Mutational analysis of a minibinder against the Basta resistance protein

The target is the herbicide Basta/bialophos/Rely 2000/Liberty resistance protein from Actinomycetes, or possibly one domain of it.

Target sequence: MWASIVAVAGTLAGVGLTGFTQQWIERRARRREHDREVRAQVSRLLKAVLRYRELHWLFVQDIRDGQRETREHRVARYRARSEVTEALDELALTTGDRTLLEAASTAAWHAIGLSDITLGPVRRRRFAPGVEARLAAGRGRTRDAHSALREAGHAYRPRR

Starting binder sequence: SSSREALEAFLLAELLRFAARTGASDEELKRYLRRLARRYGVEYTPSFGRLMVRRVRFYLWESED

All structures and binding effects described here come from computational prediction, and none has been measured.

In round 1, the binder mutation R54→Y gives a far better predicted binder. On the binder's third helix, R54 lies against target W57, L58 and Q61 and forms salt bridges with D62 and D65, but sits near the like-charged target R125. The tyrosine keeps the Q61 contact, hydrogen bonds to target D65 and makes a backbone hydrogen bond to W57. The binder shifts, drawing its L51 away from target L58, while its R50 takes over the salt bridges. The benefit may come from relieving repulsion while keeping the acidic residues paired. Y54 is carried forward.

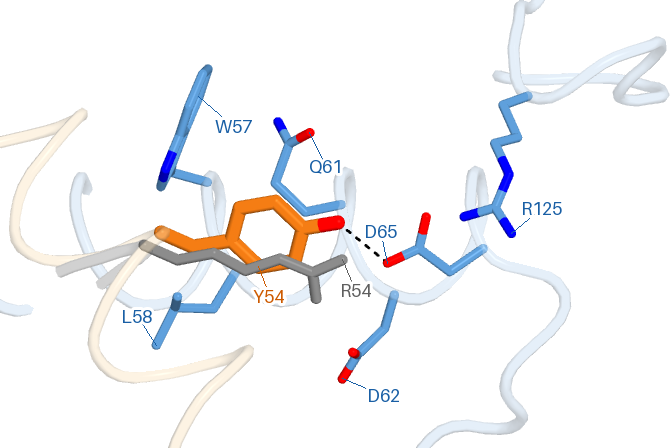
Binder R54→Y beside target W57, L58, Q61, D62, D65 and R125, with the old side chain in gray, the new one in orange and target residues in blue. Dashes in these pictures mark polar contacts in a single prediction; the discussion ignores those that don't recur across predictions.

Round 2 tries E62→I, which ranks about level with the best design so far and is not kept. Binder E62, further along helix 3, touches target L50 and R143 and forms a salt bridge with R53, whereas isoleucine only grazes them. The salt bridge appears dispensable here, although new contacts elsewhere, such as binder R50 with target Q67, may compensate.

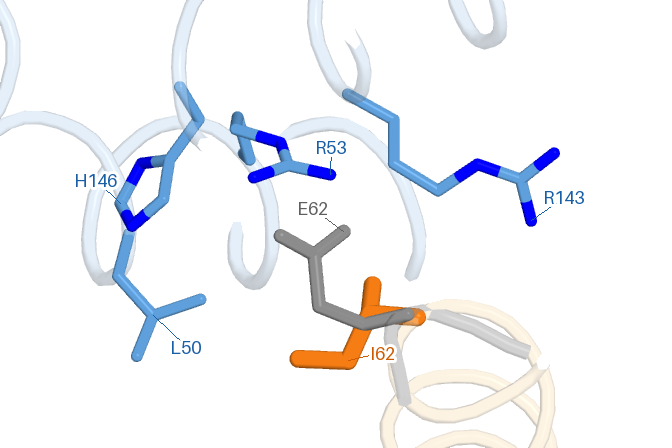
Binder E62→I with target L50, R53, R143 and H146.

In round 3, E64→S is predicted to be harmless but offers no clear gain. Both side chains at this position in the binder's terminal loop merely brush target R143, which probably explains the indifference. E64 stays.

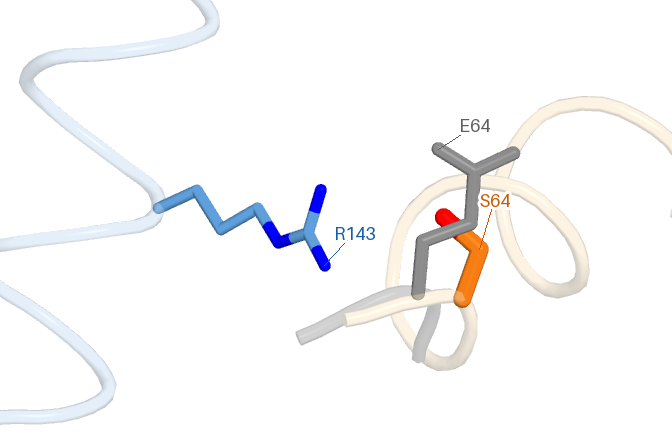
Binder E64→S next to target R143.

With F58→M in round 4, the modelled interaction gets far weaker. Binder F58, on helix 3, rests against target L50, R53, E54 and W57, and the methionine variant cannot be placed reliably on the target. A flexible chain may be a poor substitute for a flat ring against tryptophan and the nonpolar stems of charged residues. F58 is retained.

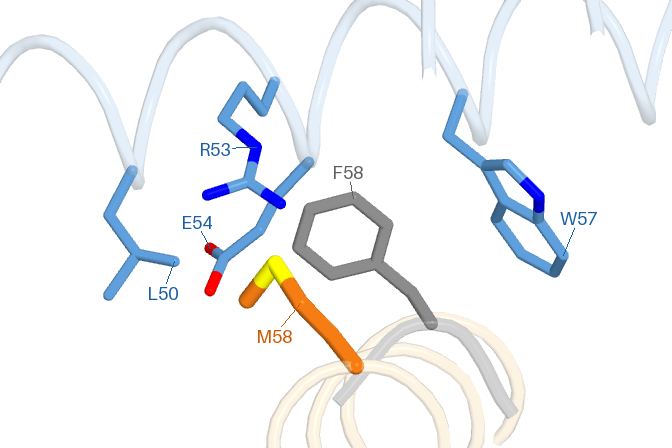
Binder F58→M among target L50, R53, E54 and W57.

Round 5 combines R55→V/E62→D, and the pair is computed to be highly unfavorable. In the best design so far, binder R55 on helix 3 contacts target L58 and forms a salt bridge with E54, while binder E62 pairs with target R53. The variant has no dependable binding geometry and is dropped. Its shorter side chains may fail to reach these partners, but neither mutation can be blamed alone.

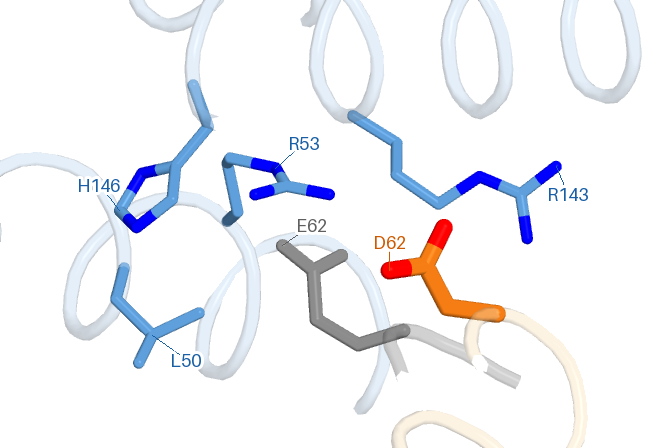
Binder E62→D, overlaid on the earlier design's pose, with target L50, R53, R143 and H146.

F58→L/Y59→R, in round 6, ranks far worse and is discarded. It removes both the binder's F58 ring and the adjacent Y59, which lies against target L50 and E54 and hydrogen bonds to the latter. No convincing complex emerges. Lost aromatic packing is a plausible cause, though this round does not separate the two mutations.

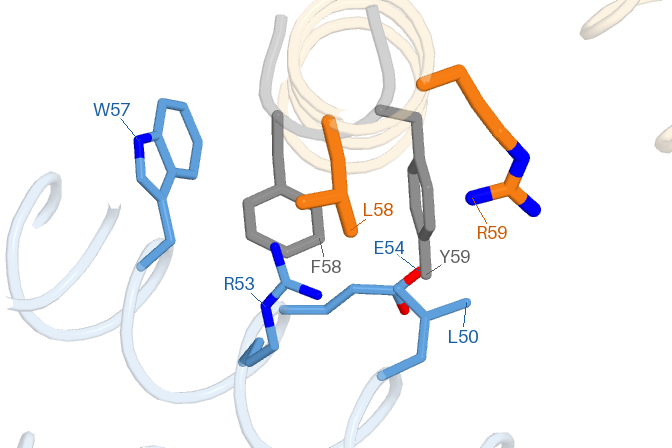
Binder F58→L/Y59→R with target L50, R53, E54 and W57.

Round 7 introduces A20→R/L51→W, which is predicted to be helpful. Binder position 20, on helix 1, has no persistent target contact before or after. On helix 3, L51 only skims the target, whereas W51 settles against target L55, L58, D62 and H73 and hydrogen bonds to D62. Binder R50 trades its salt bridge with target D65 for packing and a hydrogen bond with Q67, and binder Y54 gains contact with target L58. The large indole and its hydrogen bond donor seem the likelier source of the gain, although the pair is scored together. Both mutations are carried forward.

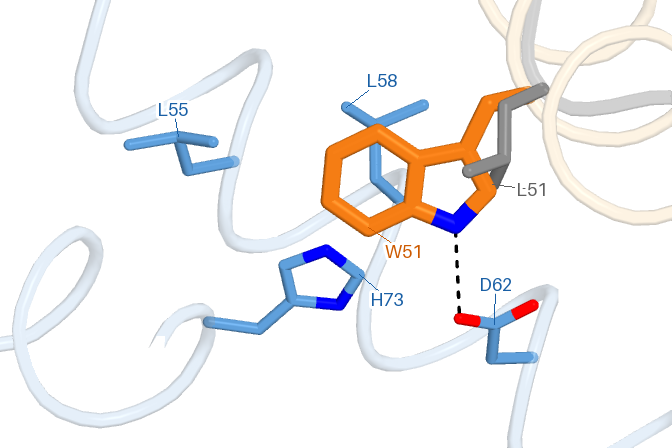
Binder L51→W with target L55, L58, D62 and H73.

In round 8, F58→Y yields a much poorer predicted binder and is rejected. The tyrosine still meets target R53, E54 and W57 and adds a hydrogen bond to R53, but both it and binder Y59 lose contact with target L50. Accommodating the hydroxyl may disturb nonpolar packing that is worth more than the new bond.

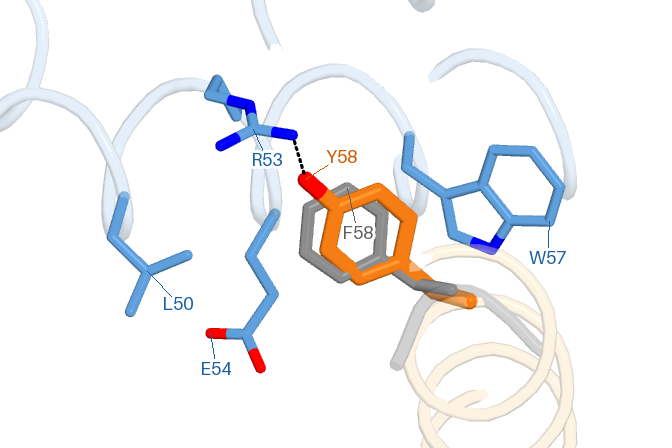
Binder F58→Y among target L50, R53, E54 and W57.

Y59→H is computed to be unfavorable in round 9. Histidine preserves the hydrogen bond to target E54 but lacks the tyrosine's packing against target L50 and E54. Binder E62 picks up contact with L50, apparently without making up the loss. The larger ring therefore seems to matter beyond its hydrogen bond, and Y59 stays.

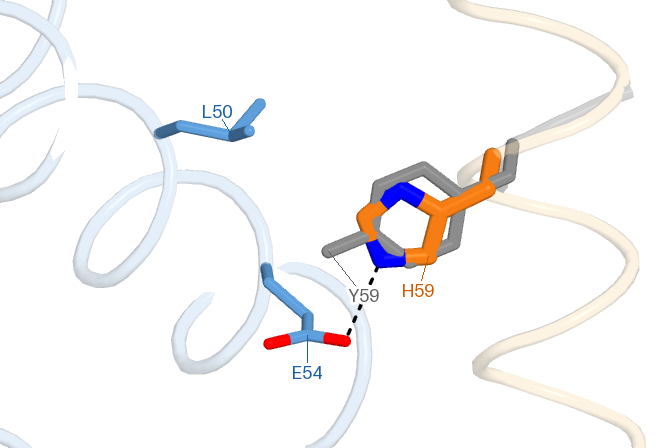
Binder Y59→H beside target L50 and E54.

Round 10 tests R55→Q, and the modelled interaction gets weaker. Glutamine removes a positive charge near target R51 and still touches target L58, but the salt bridge to target E54 becomes a neutral hydrogen bond. That loss presumably outweighs any relief of repulsion, and the mutation is not kept.

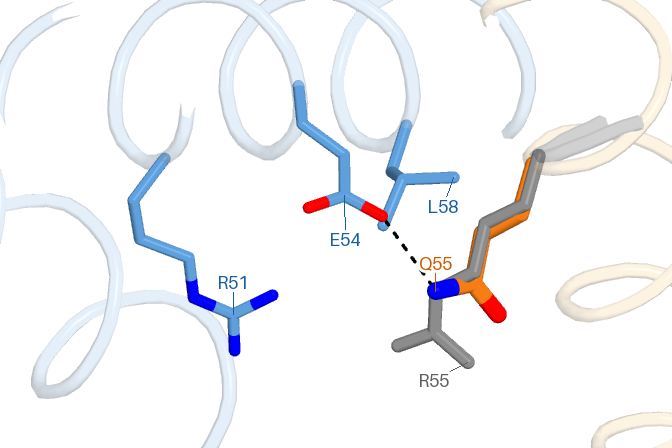
Binder R55→Q with target R51, E54 and L58.

In round 11, F58→L on its own is predicted to be very harmful and is set aside. Without the ring against target L50, R53, E54 and W57, the binder finds no reliable placement. Since leucine is also nonpolar, the site appears to require the size and shape of phenylalanine as well as its hydrophobicity.

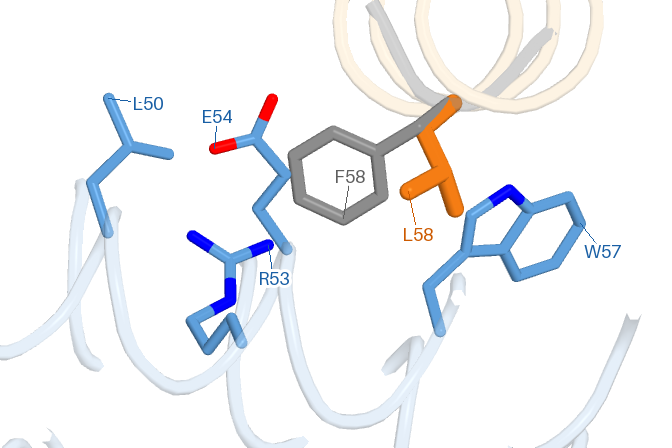
Binder F58→L, superimposed on the earlier design's pose, with target L50, R53, E54 and W57.

R50→Y ranks far worse in round 12. Binder R50, on helix 3, forms a salt bridge with target D62 and both touches and hydrogen bonds to target Q67. The variant's bound arrangement is too uncertain to assign contacts, but a neutral ring probably cannot replace a long, positive side chain beside this acidic patch. R50 is retained.

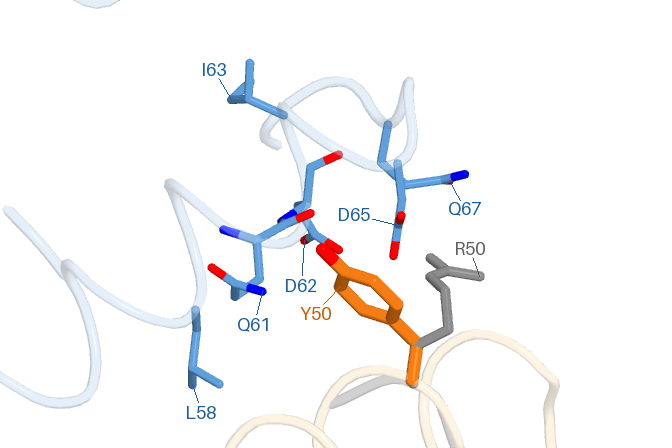
Binder R50→Y, laid over the earlier design's pose, with target L58, Q61, D62, I63, D65 and Q67.

Round 13 pairs F58→V/E62→L, giving a far poorer predicted binder that is not pursued. The mutations remove the ring that meets target W57 and the charge that pairs with target R53, and no trustworthy complex results. Earlier rounds make binder position 58 the stronger suspect, although neither substitution is tested alone.

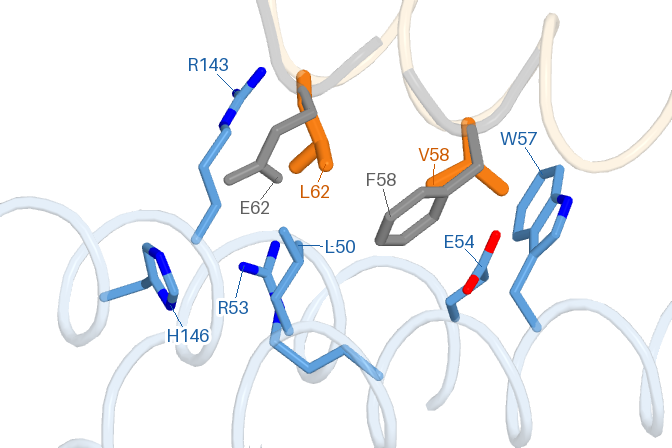
Binder F58→V/E62→L, overlaid on the earlier design's pose, with target L50, R53, E54, W57, R143 and H146.

In round 14, W51→I is predicted to be harmful. Isoleucine reaches only target L58, giving up L55, H73 and the packing and hydrogen bond with D62. Nearby, binder R50 regains its salt bridge with target D65 but loses its hydrogen bond to Q67, and binder Y54 leaves target L58. With binder R20 unchanged, this supports a contribution from the tryptophan itself, and W51 stays.

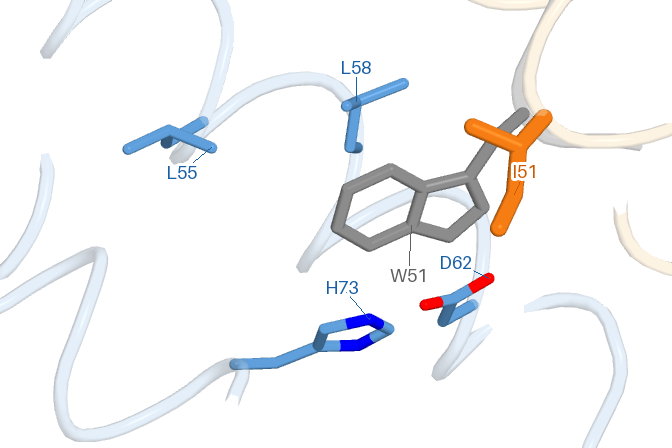
Binder W51→I with target L55, L58, D62 and H73.

With R55→L in round 15, the modelled interaction gets stronger. Leucine gives up the salt bridge to target E54 and instead nestles against E54 and L58, with no positive charge near target R51. Binder W51 loses its packing against target D62 but keeps the hydrogen bond. Glutamine also removes the charge yet ranks worse, so the gain probably depends on nonpolar packing. L55 is carried forward.

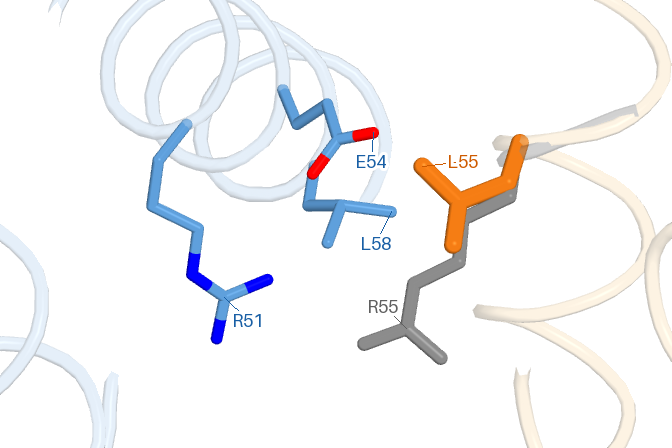
Binder R55→L with target R51, E54 and L58.

Round 16 makes Y54→S/F58→L, which is computed to be strongly unfavorable and is rejected. Serine keeps the backbone hydrogen bond to target W57 and contact with Q61, but loses the tyrosine's packing against target L58 and D62 and its hydrogen bonds to target D65 and the Q61 backbone. Leucine touches only target W57. Binder R50 also loses its polar links to target D62 and Q67, and binder W61 its backbone hydrogen bond to target R143. The whole interface seems to loosen, though the serine's share is unclear because F58→L alone already ranks far worse.

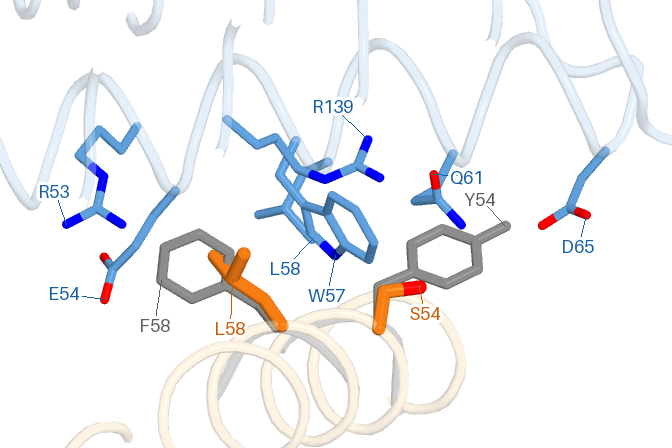
Binder Y54→S/F58→L with target R53, E54, W57, L58, Q61, D65 and R139.

The best design overall carries A20→R/L51→W/R54→Y/R55→L. It ranks far better than the starting design, and its interface is predicted with confidence.

Final binder sequence: SSSREALEAFLLAELLRFARRTGASDEELKRYLRRLARRYGVEYTPSFGRWMVYLVRFYLWESED

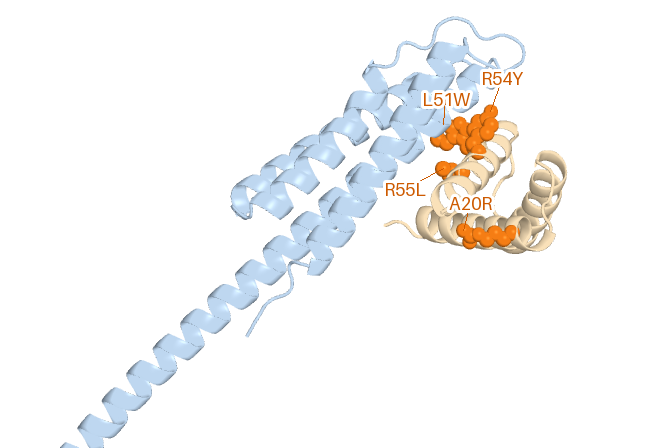
The whole final complex, with the target in pale blue, the binder in pale orange and side chains that differ from the start as orange spheres.

For this target, the predictions favor an interface carried by binder helix 3, with an aromatic center and charged ends. Position 58 appears the most demanding, needing phenylalanine against target L50, R53, E54 and W57. Around it, the preferred binder residues are tryptophan at 51 and tyrosine at 54 and 59, each combining broad packing with hydrogen bonding to a target acid (D62, D65 and E54, respectively). Leucine is favored at binder position 55, against target E54 and L58, and arginine at 50, beside target D62 and Q67.

At the other end, binder W61 lies against target R139, G140 and R143, and binder D65 pairs with R143, but neither is varied. Binder positions 62 and 64 tolerate isoleucine and serine, respectively, without predicted gain. The predictions argue against aliphatic or hydroxyl-bearing replacements for binder F58, smaller side chains at 51 and 59, glutamine at 55, arginine at 54 and tyrosine at 50. They also suggest that keeping or adding a hydrogen bond does not make up for lost packing in the center of this interface.